The starting design is a nanobody (VHH) modelled against a DUF1871 domain-containing protein from Bacteroidota. All structures and binding effects described here are computed predictions, not experimental measurements.

Target sequence: MNSIIEKINCILALWNPIGVPQEIAMDEYKDYGSELFKYIDNPDLLMNCLEDILINKLELEYDLTNEIHLQDLKDVRDNIIQVCKPK

Starting nanobody: QVQLQESGGGLVQPGGSLRLSCAASGSIRGIVITGWYRQDPGKGRELVALINFYDAANYAGSVKGRFTISRDNAKNTVYLEMSSLKPEDTAVYYCNADALRPNGTLEEFWGQGTQVTVSS

Computed backbone of the complex, before any changes:
Amino acid sequence: MNSIIEKINCILALWNPIGVPQEIAMDEYKDYGSELFKYIDNPDLLMNCLEDILINKLELEYDLTNEIHLQDLKDVRDNIIQVCKPK
Amino acid sequence: QVQLQESGGGLVQPGGSLRLSCAASGSIRGIVITGWYRQDPGKGRELVALINFYDAANYAGSVKGRFTISRDNAKNTVYLEMSSLKPEDTAVYYCNADALRPNGTLEEFWGQGTQVTVSS
Repeated sequence: MNSIIEKINCILALWNPIGVPQEIAMDEYKDYGSELFKYIDNPDLLMNCLEDILINKLELEYDLTNEIHLQDLKDVRDNIIQVCKPK
Repeated sequence: QVQLQESGGGLVQPGGSLRLSCAASGSIRGIVITGWYRQDPGKGRELVALINFYDAANYAGSVKGRFTISRDNAKNTVYLEMSSLKPEDTAVYYCNADALRPNGTLEEFWGQGTQVTVSS
């Protein structure tokens, strides 16, 4: 369980949408993995959770009508789903 | 395109030591988690050790205190230092990694395996 949540946090840190130095990124995104894990079985709710984190918690200018921004977020969602699959 | 190559296996006496290496080649943005599994013939693969992007390591109880996992991010290589080896450690050891490709897609990779044999 903790290992899976740490994997989600790693995906967020490697994605690094704020663009902070990587050593700061390791701590910057560490609080969101457990919340995202709650929605792993529902991609739409997972997507909503990612949107909330990005826009409301990280306060980034993400425009979901922008196809590039939307695809970027879909890729992160799919990576989170993939990393949570059993081996 | 991404390949994992293990090395360092071999025949060793009980109580001996080996160092396994797993080098990742190809284009990757970063490794989320990587580590080692092992397999006896006719059995499933058993987790041995994992290390994540944050350098947090986890070990199977049967190897804790004897094995050490580490990584060298500059070389995209993960190591397993094996000491106090027992006949029970005899297995094919497989490297595994979940890695982010440059296009942002997460993929799972396995090496081909390296044989470790602990026998007198």

Numbering runs sequentially along each chain, with no antibody scheme. In CDR1, Val32 and Ile33 lie against target Lys7, with Val32 also reaching Cys10. In CDR2, Asn52 hydrogen-bonds to target Glu6, while Phe53 and Tyr54 cover a patch around target Cys10 and Met26. In CDR3, Leu100 meets target Leu14, the backbones of Gly104 and Leu106 hydrogen-bond to target Asn79, and Asn96, Asp98 and Glu108 gather around target Lys87.

## Variant 1: position 53

Phe53Leu comes out behind the starting design in the prediction. The ring rests on target Cys10, Ala13, Leu14, Gln22 and Met26, whereas the leucine variant cannot be placed reliably. This broad patch may need an aromatic face.

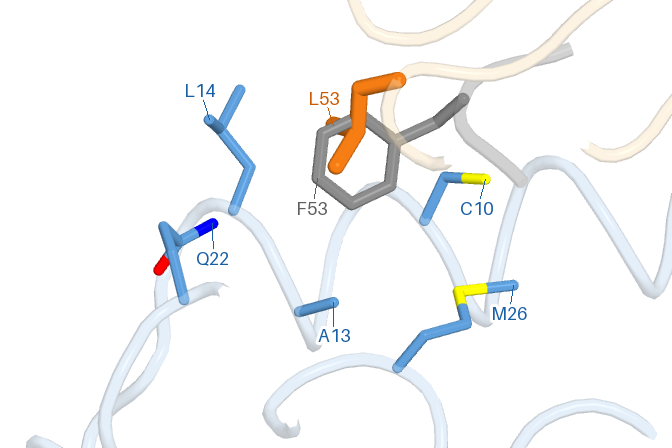
Phe53Leu, with the old side chain gray, the new one orange, and target Cys10, Ala13, Leu14, Gln22 and Met26 blue. Throughout, dashed lines are the polar contacts of just the one model drawn; the text goes by what most predictions agree on, which may be fewer bonds.

## Variant 2: position 105

Thr105Ile brings a large predicted gain and becomes the incumbent. In CDR3, threonine only grazes target Asn79, while isoleucine settles against target Asp75; binder Tyr54 also picks up target Glu6. The larger nonpolar side chain probably covers this helix surface better.

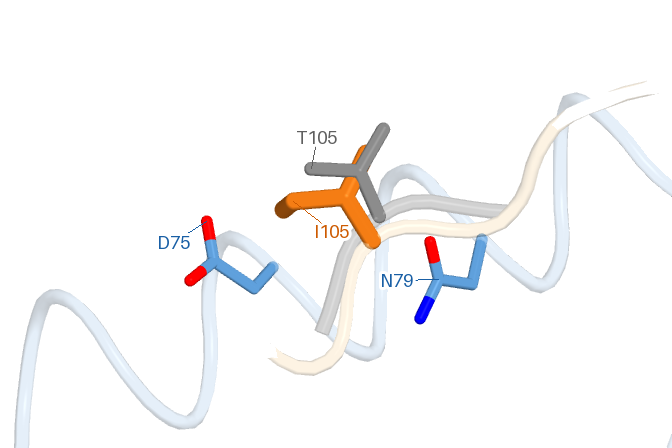
Thr105Ile beside target Asp75 and Asn79.

## Variant 3: position 52

Asn52Ser is predicted to destabilize the complex, so asparagine stays. Serine appears too short to keep the hydrogen bond to target Glu6, and binder Phe53 also loses contact with target Ala13.

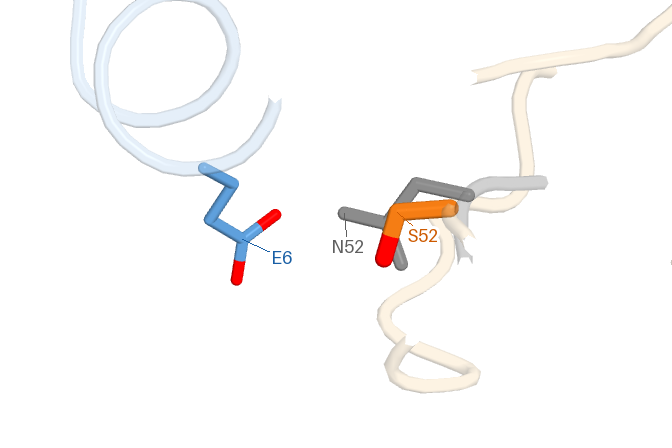
Asn52Ser beside target Glu6.

## Variant 4: positions 30 and 105

Gly30Leu + Ile105Ser falls far behind the incumbent in the prediction. Position 30 only brushes target Leu14 either way, but serine gives up the packing on target Asp75. The binder shifts, moving Val32 from target Lys7 and Cys10 to Leu14 and breaking Asn52's bond to target Glu6. Losing isoleucine is a plausible cause, though the swaps are not separated.

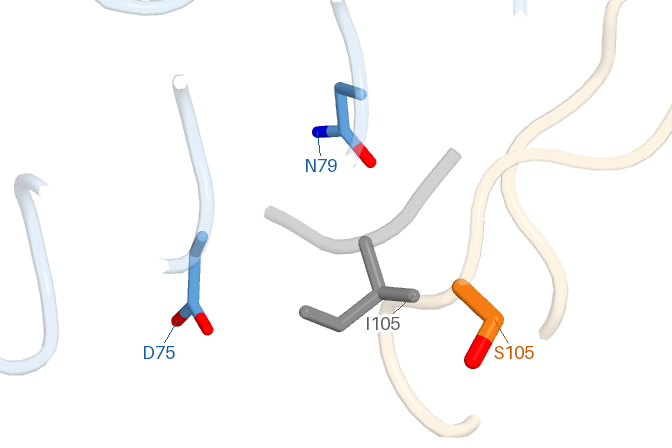
Ile105Ser with target Asp75 and Asn79.

## Variant 5: position 98

Asp98Glu leaves the prediction essentially level and is not kept. Both acids form a salt bridge with target Lys87, and glutamate's added packing against that lysine brings no evident benefit.

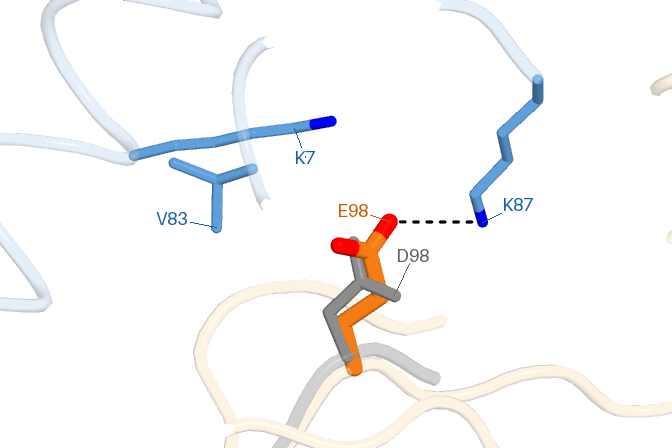
Asp98Glu with target Lys7, Val83 and Lys87.

## Variant 6: position 106

Leu106Asp produces a large predicted loss. Besides making its backbone hydrogen bond, leucine nestles against target Asn79, Gln82 and Val83. The variant has no dependable placement, plausibly because a short, charged side chain is costly to bury on this partly nonpolar surface.

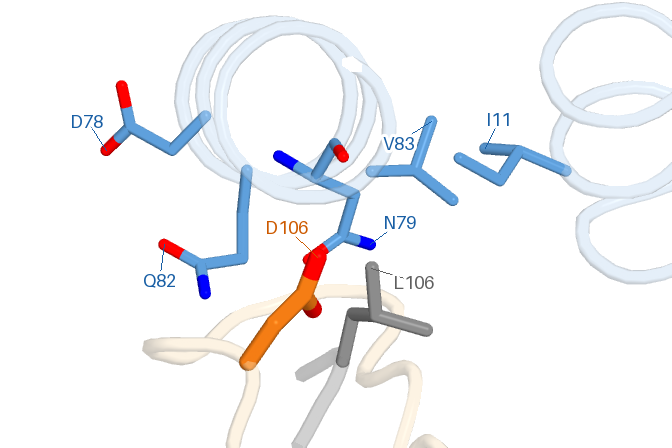
Leu106Asp laid onto the earlier design's pose, near target Ile11, Asn79, Gln82 and Val83.

## Variant 7: positions 53 and 58

Phe53Tyr + Asn58Asp comes out ahead in the prediction, and both swaps join Ile105 in the incumbent. Tyrosine keeps a narrower footprint than phenylalanine, on target Leu14 and Gln22. Where Asn58 merely skims target Ser3, aspartate lies against target Met1 and Asn2 and hydrogen-bonds to the latter's backbone and side chain. Elsewhere, binder Val32 trades target Lys7 for Ile11, and binder Asn52 and Tyr54 release target Glu6. The new N-terminal contacts may explain the gain, but neither swap is tested alone.

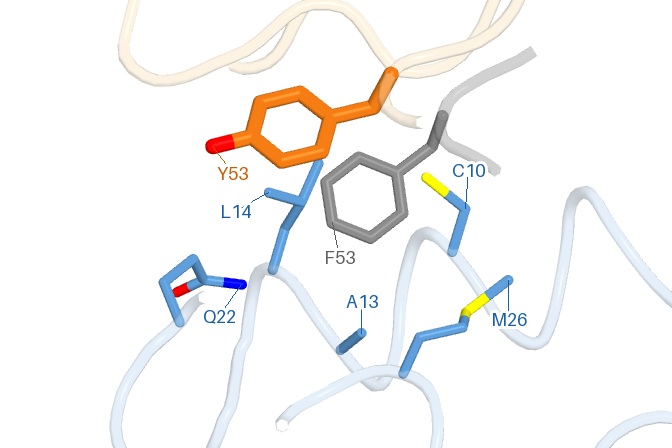
Phe53Tyr with target Cys10, Ala13, Leu14, Gln22 and Met26.

## Variant 8: position 33

With Ile33Glu, the prediction hardly moves, and isoleucine stays. Packing on target Asn2 and Lys7 gives way to a salt bridge with Lys7, while binder Asn52 switches its hydrogen bond from target Asn2 to Glu6. These exchanges may roughly cancel.

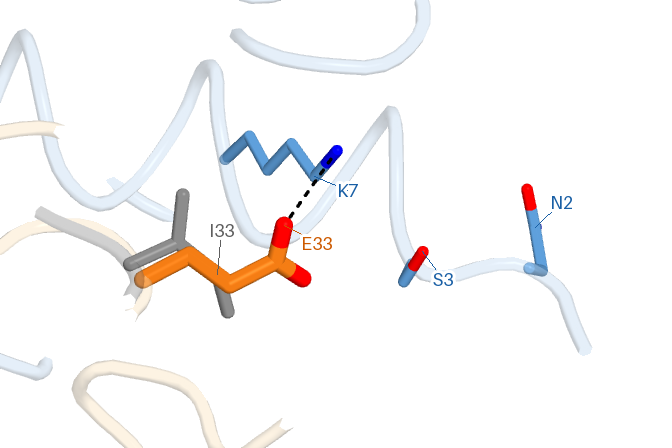
Ile33Glu near target Asn2, Ser3 and Lys7.

## Variant 9: positions 55 and 98

Asp55Ser + Asp98Glu is a predicted loss. Position 55 has no lasting target contact in either form, and Glu98 keeps the bridge to target Lys87 while adding Val83. The contacts do not explain the result. Asp98Glu was neutral in an earlier background, which casts suspicion on Asp55Ser without settling the matter.

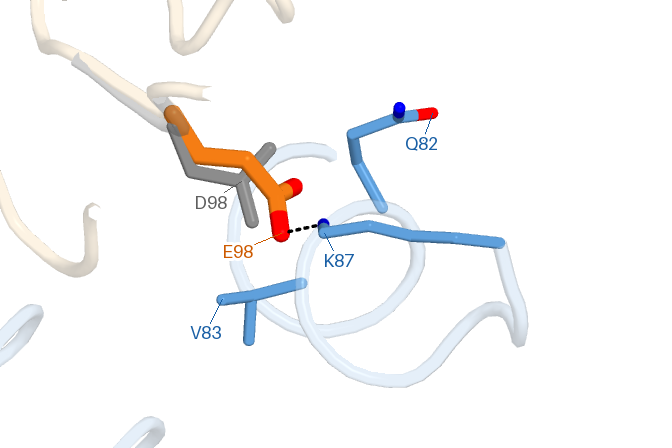
Asp98Glu with target Gln82, Val83 and Lys87.

## Variant 10: position 104

Gly104Ala is predicted to destabilize the complex severely. Glycine's backbone hydrogen-bonds to target Asn79, and with alanine no trustworthy pose emerges. The loop may need a backbone shape that glycine adopts more easily.

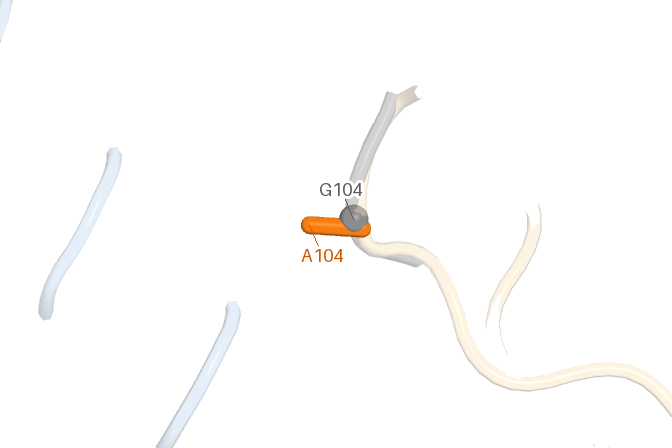
Gly104Ala, with no target residue close enough to draw.

## Variant 11: position 102

Pro102Ser makes no appreciable predicted difference and is set aside. Neither residue steadily engages the target, although binder Asp58 gains a hydrogen bond to the backbone of target Met1. Proline's rigidity seems dispensable here.

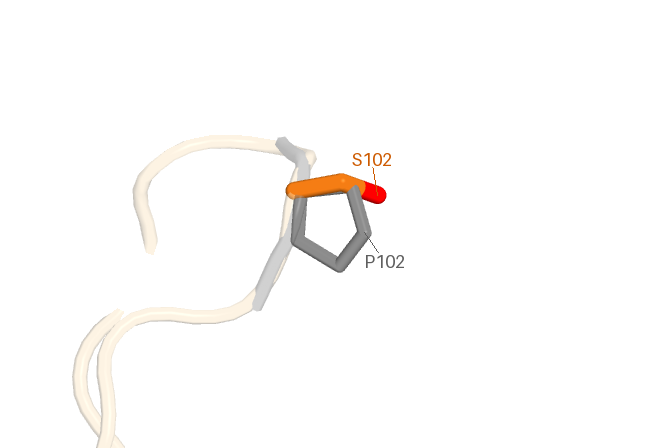
Pro102Ser, with no target residue near enough to show.

## Variant 12: position 56

Ala56Gly runs about even with the incumbent in the prediction, so alanine remains. Both residues hydrogen-bond to target Asn2 through their own backbone, which probably explains why the methyl group matters little.

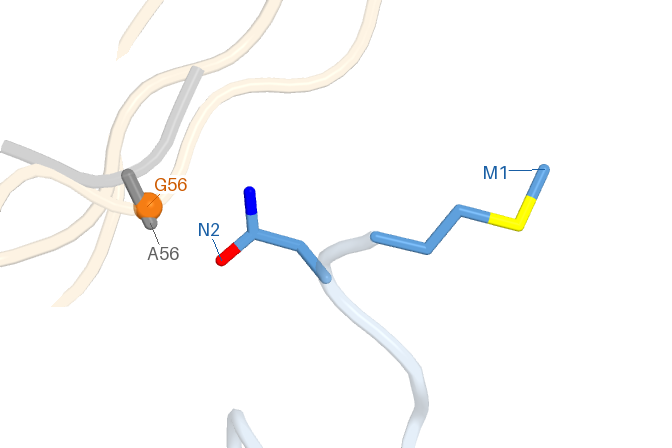
Ala56Gly beside target Met1 and Asn2.

## Variant 13: positions 33 and 103

Ile33Glu + Asn103Arg yields neither a predicted gain nor a loss, and the incumbent stands. Glu33 again exchanges packing for a salt bridge with target Lys7. Asn103 has no steady partner, and arginine only just reaches target Asp75, forming no salt bridge. The pose shifts without apparent benefit.

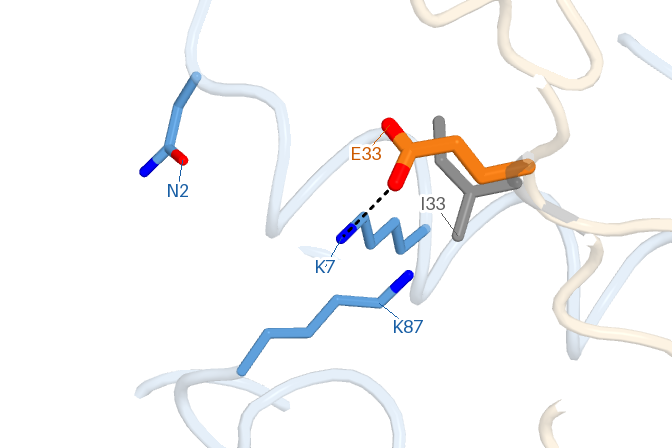
Ile33Glu with target Asn2, Lys7 and Lys87.

## Variant 14: positions 56 and 57

Ala56Ser + Ala57Tyr is level in the prediction and is not adopted. Serine retains the backbone bond to target Asn2, packs against that residue and hydrogen-bonds to target Glu6. Position 57 stays at the fringe of target Met1 and Asn2. Lost CDR1 packing on target Lys7 and Ile11 may offset the new CDR2 contacts.

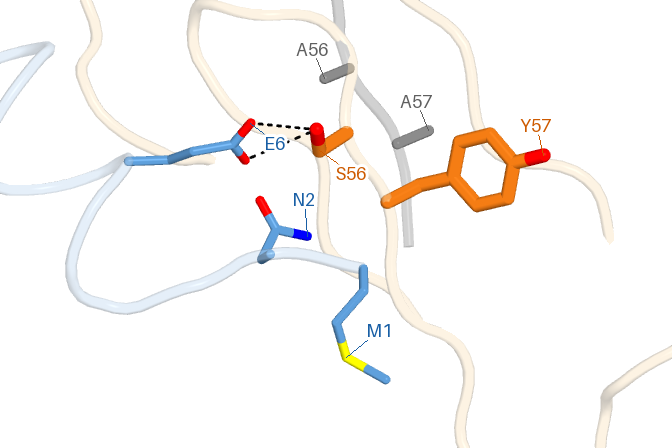
Ala56Ser + Ala57Tyr near target Met1, Asn2 and Glu6.

## Variant 15: position 58

Asp58Met comes out far behind in the prediction. Aspartate's packing on target Met1 and Asn2 and its hydrogen bonds to Asn2 disappear, and methionine finds no stable partner. Binder Asn52 regains target Glu6, evidently without compensating. This suggests that the target's N-terminus suits a compact, acidic hydrogen-bond acceptor.

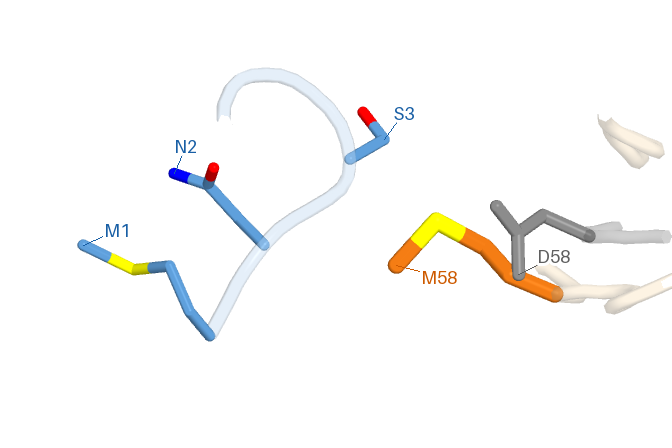
Asp58Met beside target Met1, Asn2 and Ser3.

## Variant 16: positions 98 and 106

Asp98Tyr + Leu106Asn gives a large predicted loss. The pair removes both an acid that bridges to target Lys87 and the leucine resting on target Asn79, Gln82 and Val83. The resulting pose is too uncertain to interpret, and either swap could be responsible.

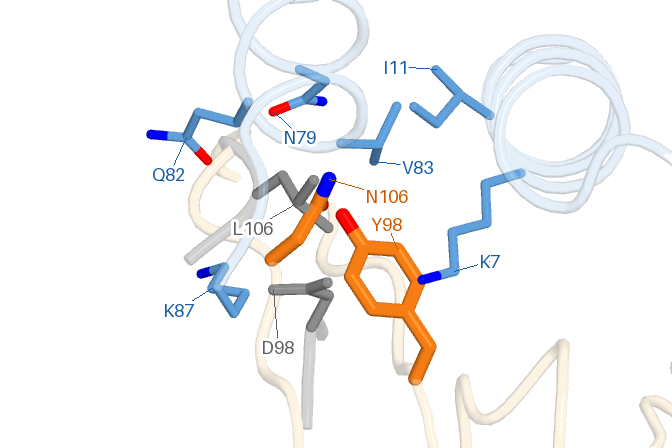
Asp98Tyr + Leu106Asn with target Asn79, Gln82, Val83 and Lys87.

## Variant 17: position 29

Arg29Tyr leaves predicted stability about unchanged, and arginine is retained. Its hydrogen bonds to the backbone of target Leu14 and Trp15 give way to a glancing contact with Leu14, so those bonds seem to contribute little overall.

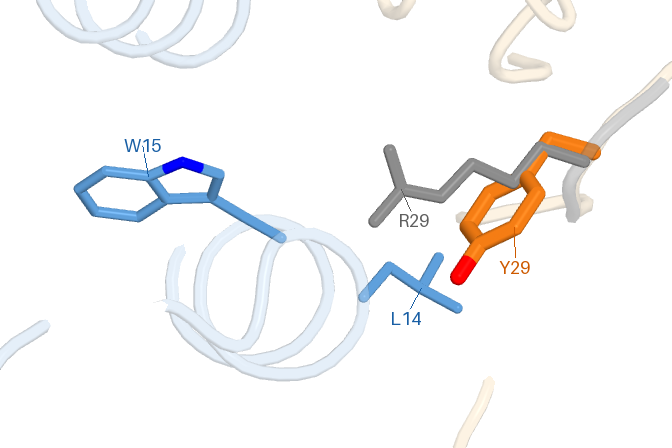
Arg29Tyr beside target Leu14 and Trp15.

## The resulting design

The best design is variant 7, carrying Phe53Tyr + Asn58Asp + Thr105Ile. It comes out far ahead of the start in the prediction, with moderate confidence in its modelled interface.

Final nanobody: QVQLQESGGGLVQPGGSLRLSCAASGSIRGIVITGWYRQDPGKGRELVALINYYDAADYAGSVKGRFTISRDNAKNTVYLEMSSLKPEDTAVYYCNADALRPNGILEEFWGQGTQVTVSS

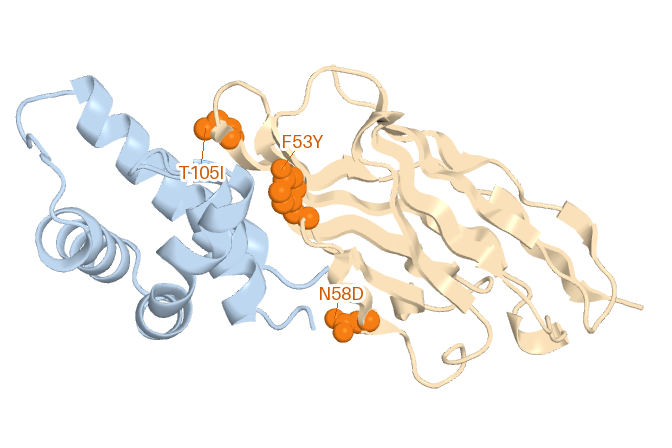
The whole final complex, with the target pale blue, the binder pale orange, and the side chains changed by Phe53Tyr + Asn58Asp + Thr105Ile as orange spheres.

The predictions favor a CDR3 that lays nonpolar side chains along the target helix from Asp75 to Val83: isoleucine at 105 and leucine at 106, preceded by glycine at 104. Target Lys87 is met by binder Tyr37, Asn96, Glu108 and an acid at 98. In CDR2, they favor an aromatic ring at 53 over target Leu14 and Gln22, with Asn52 and Asp58 hydrogen-bonding to target Asn2.

Binder positions 29, 33, 56, 57, 102 and 103 tolerate the swaps tried without predicted benefit, even when a new salt bridge or hydrogen bond appears. The predictions argue against adding a side chain at 104, placing small polar or charged residues at 105 or 106, shortening Asn52, removing the ring at 53, or replacing Asp58 with a nonpolar residue such as methionine.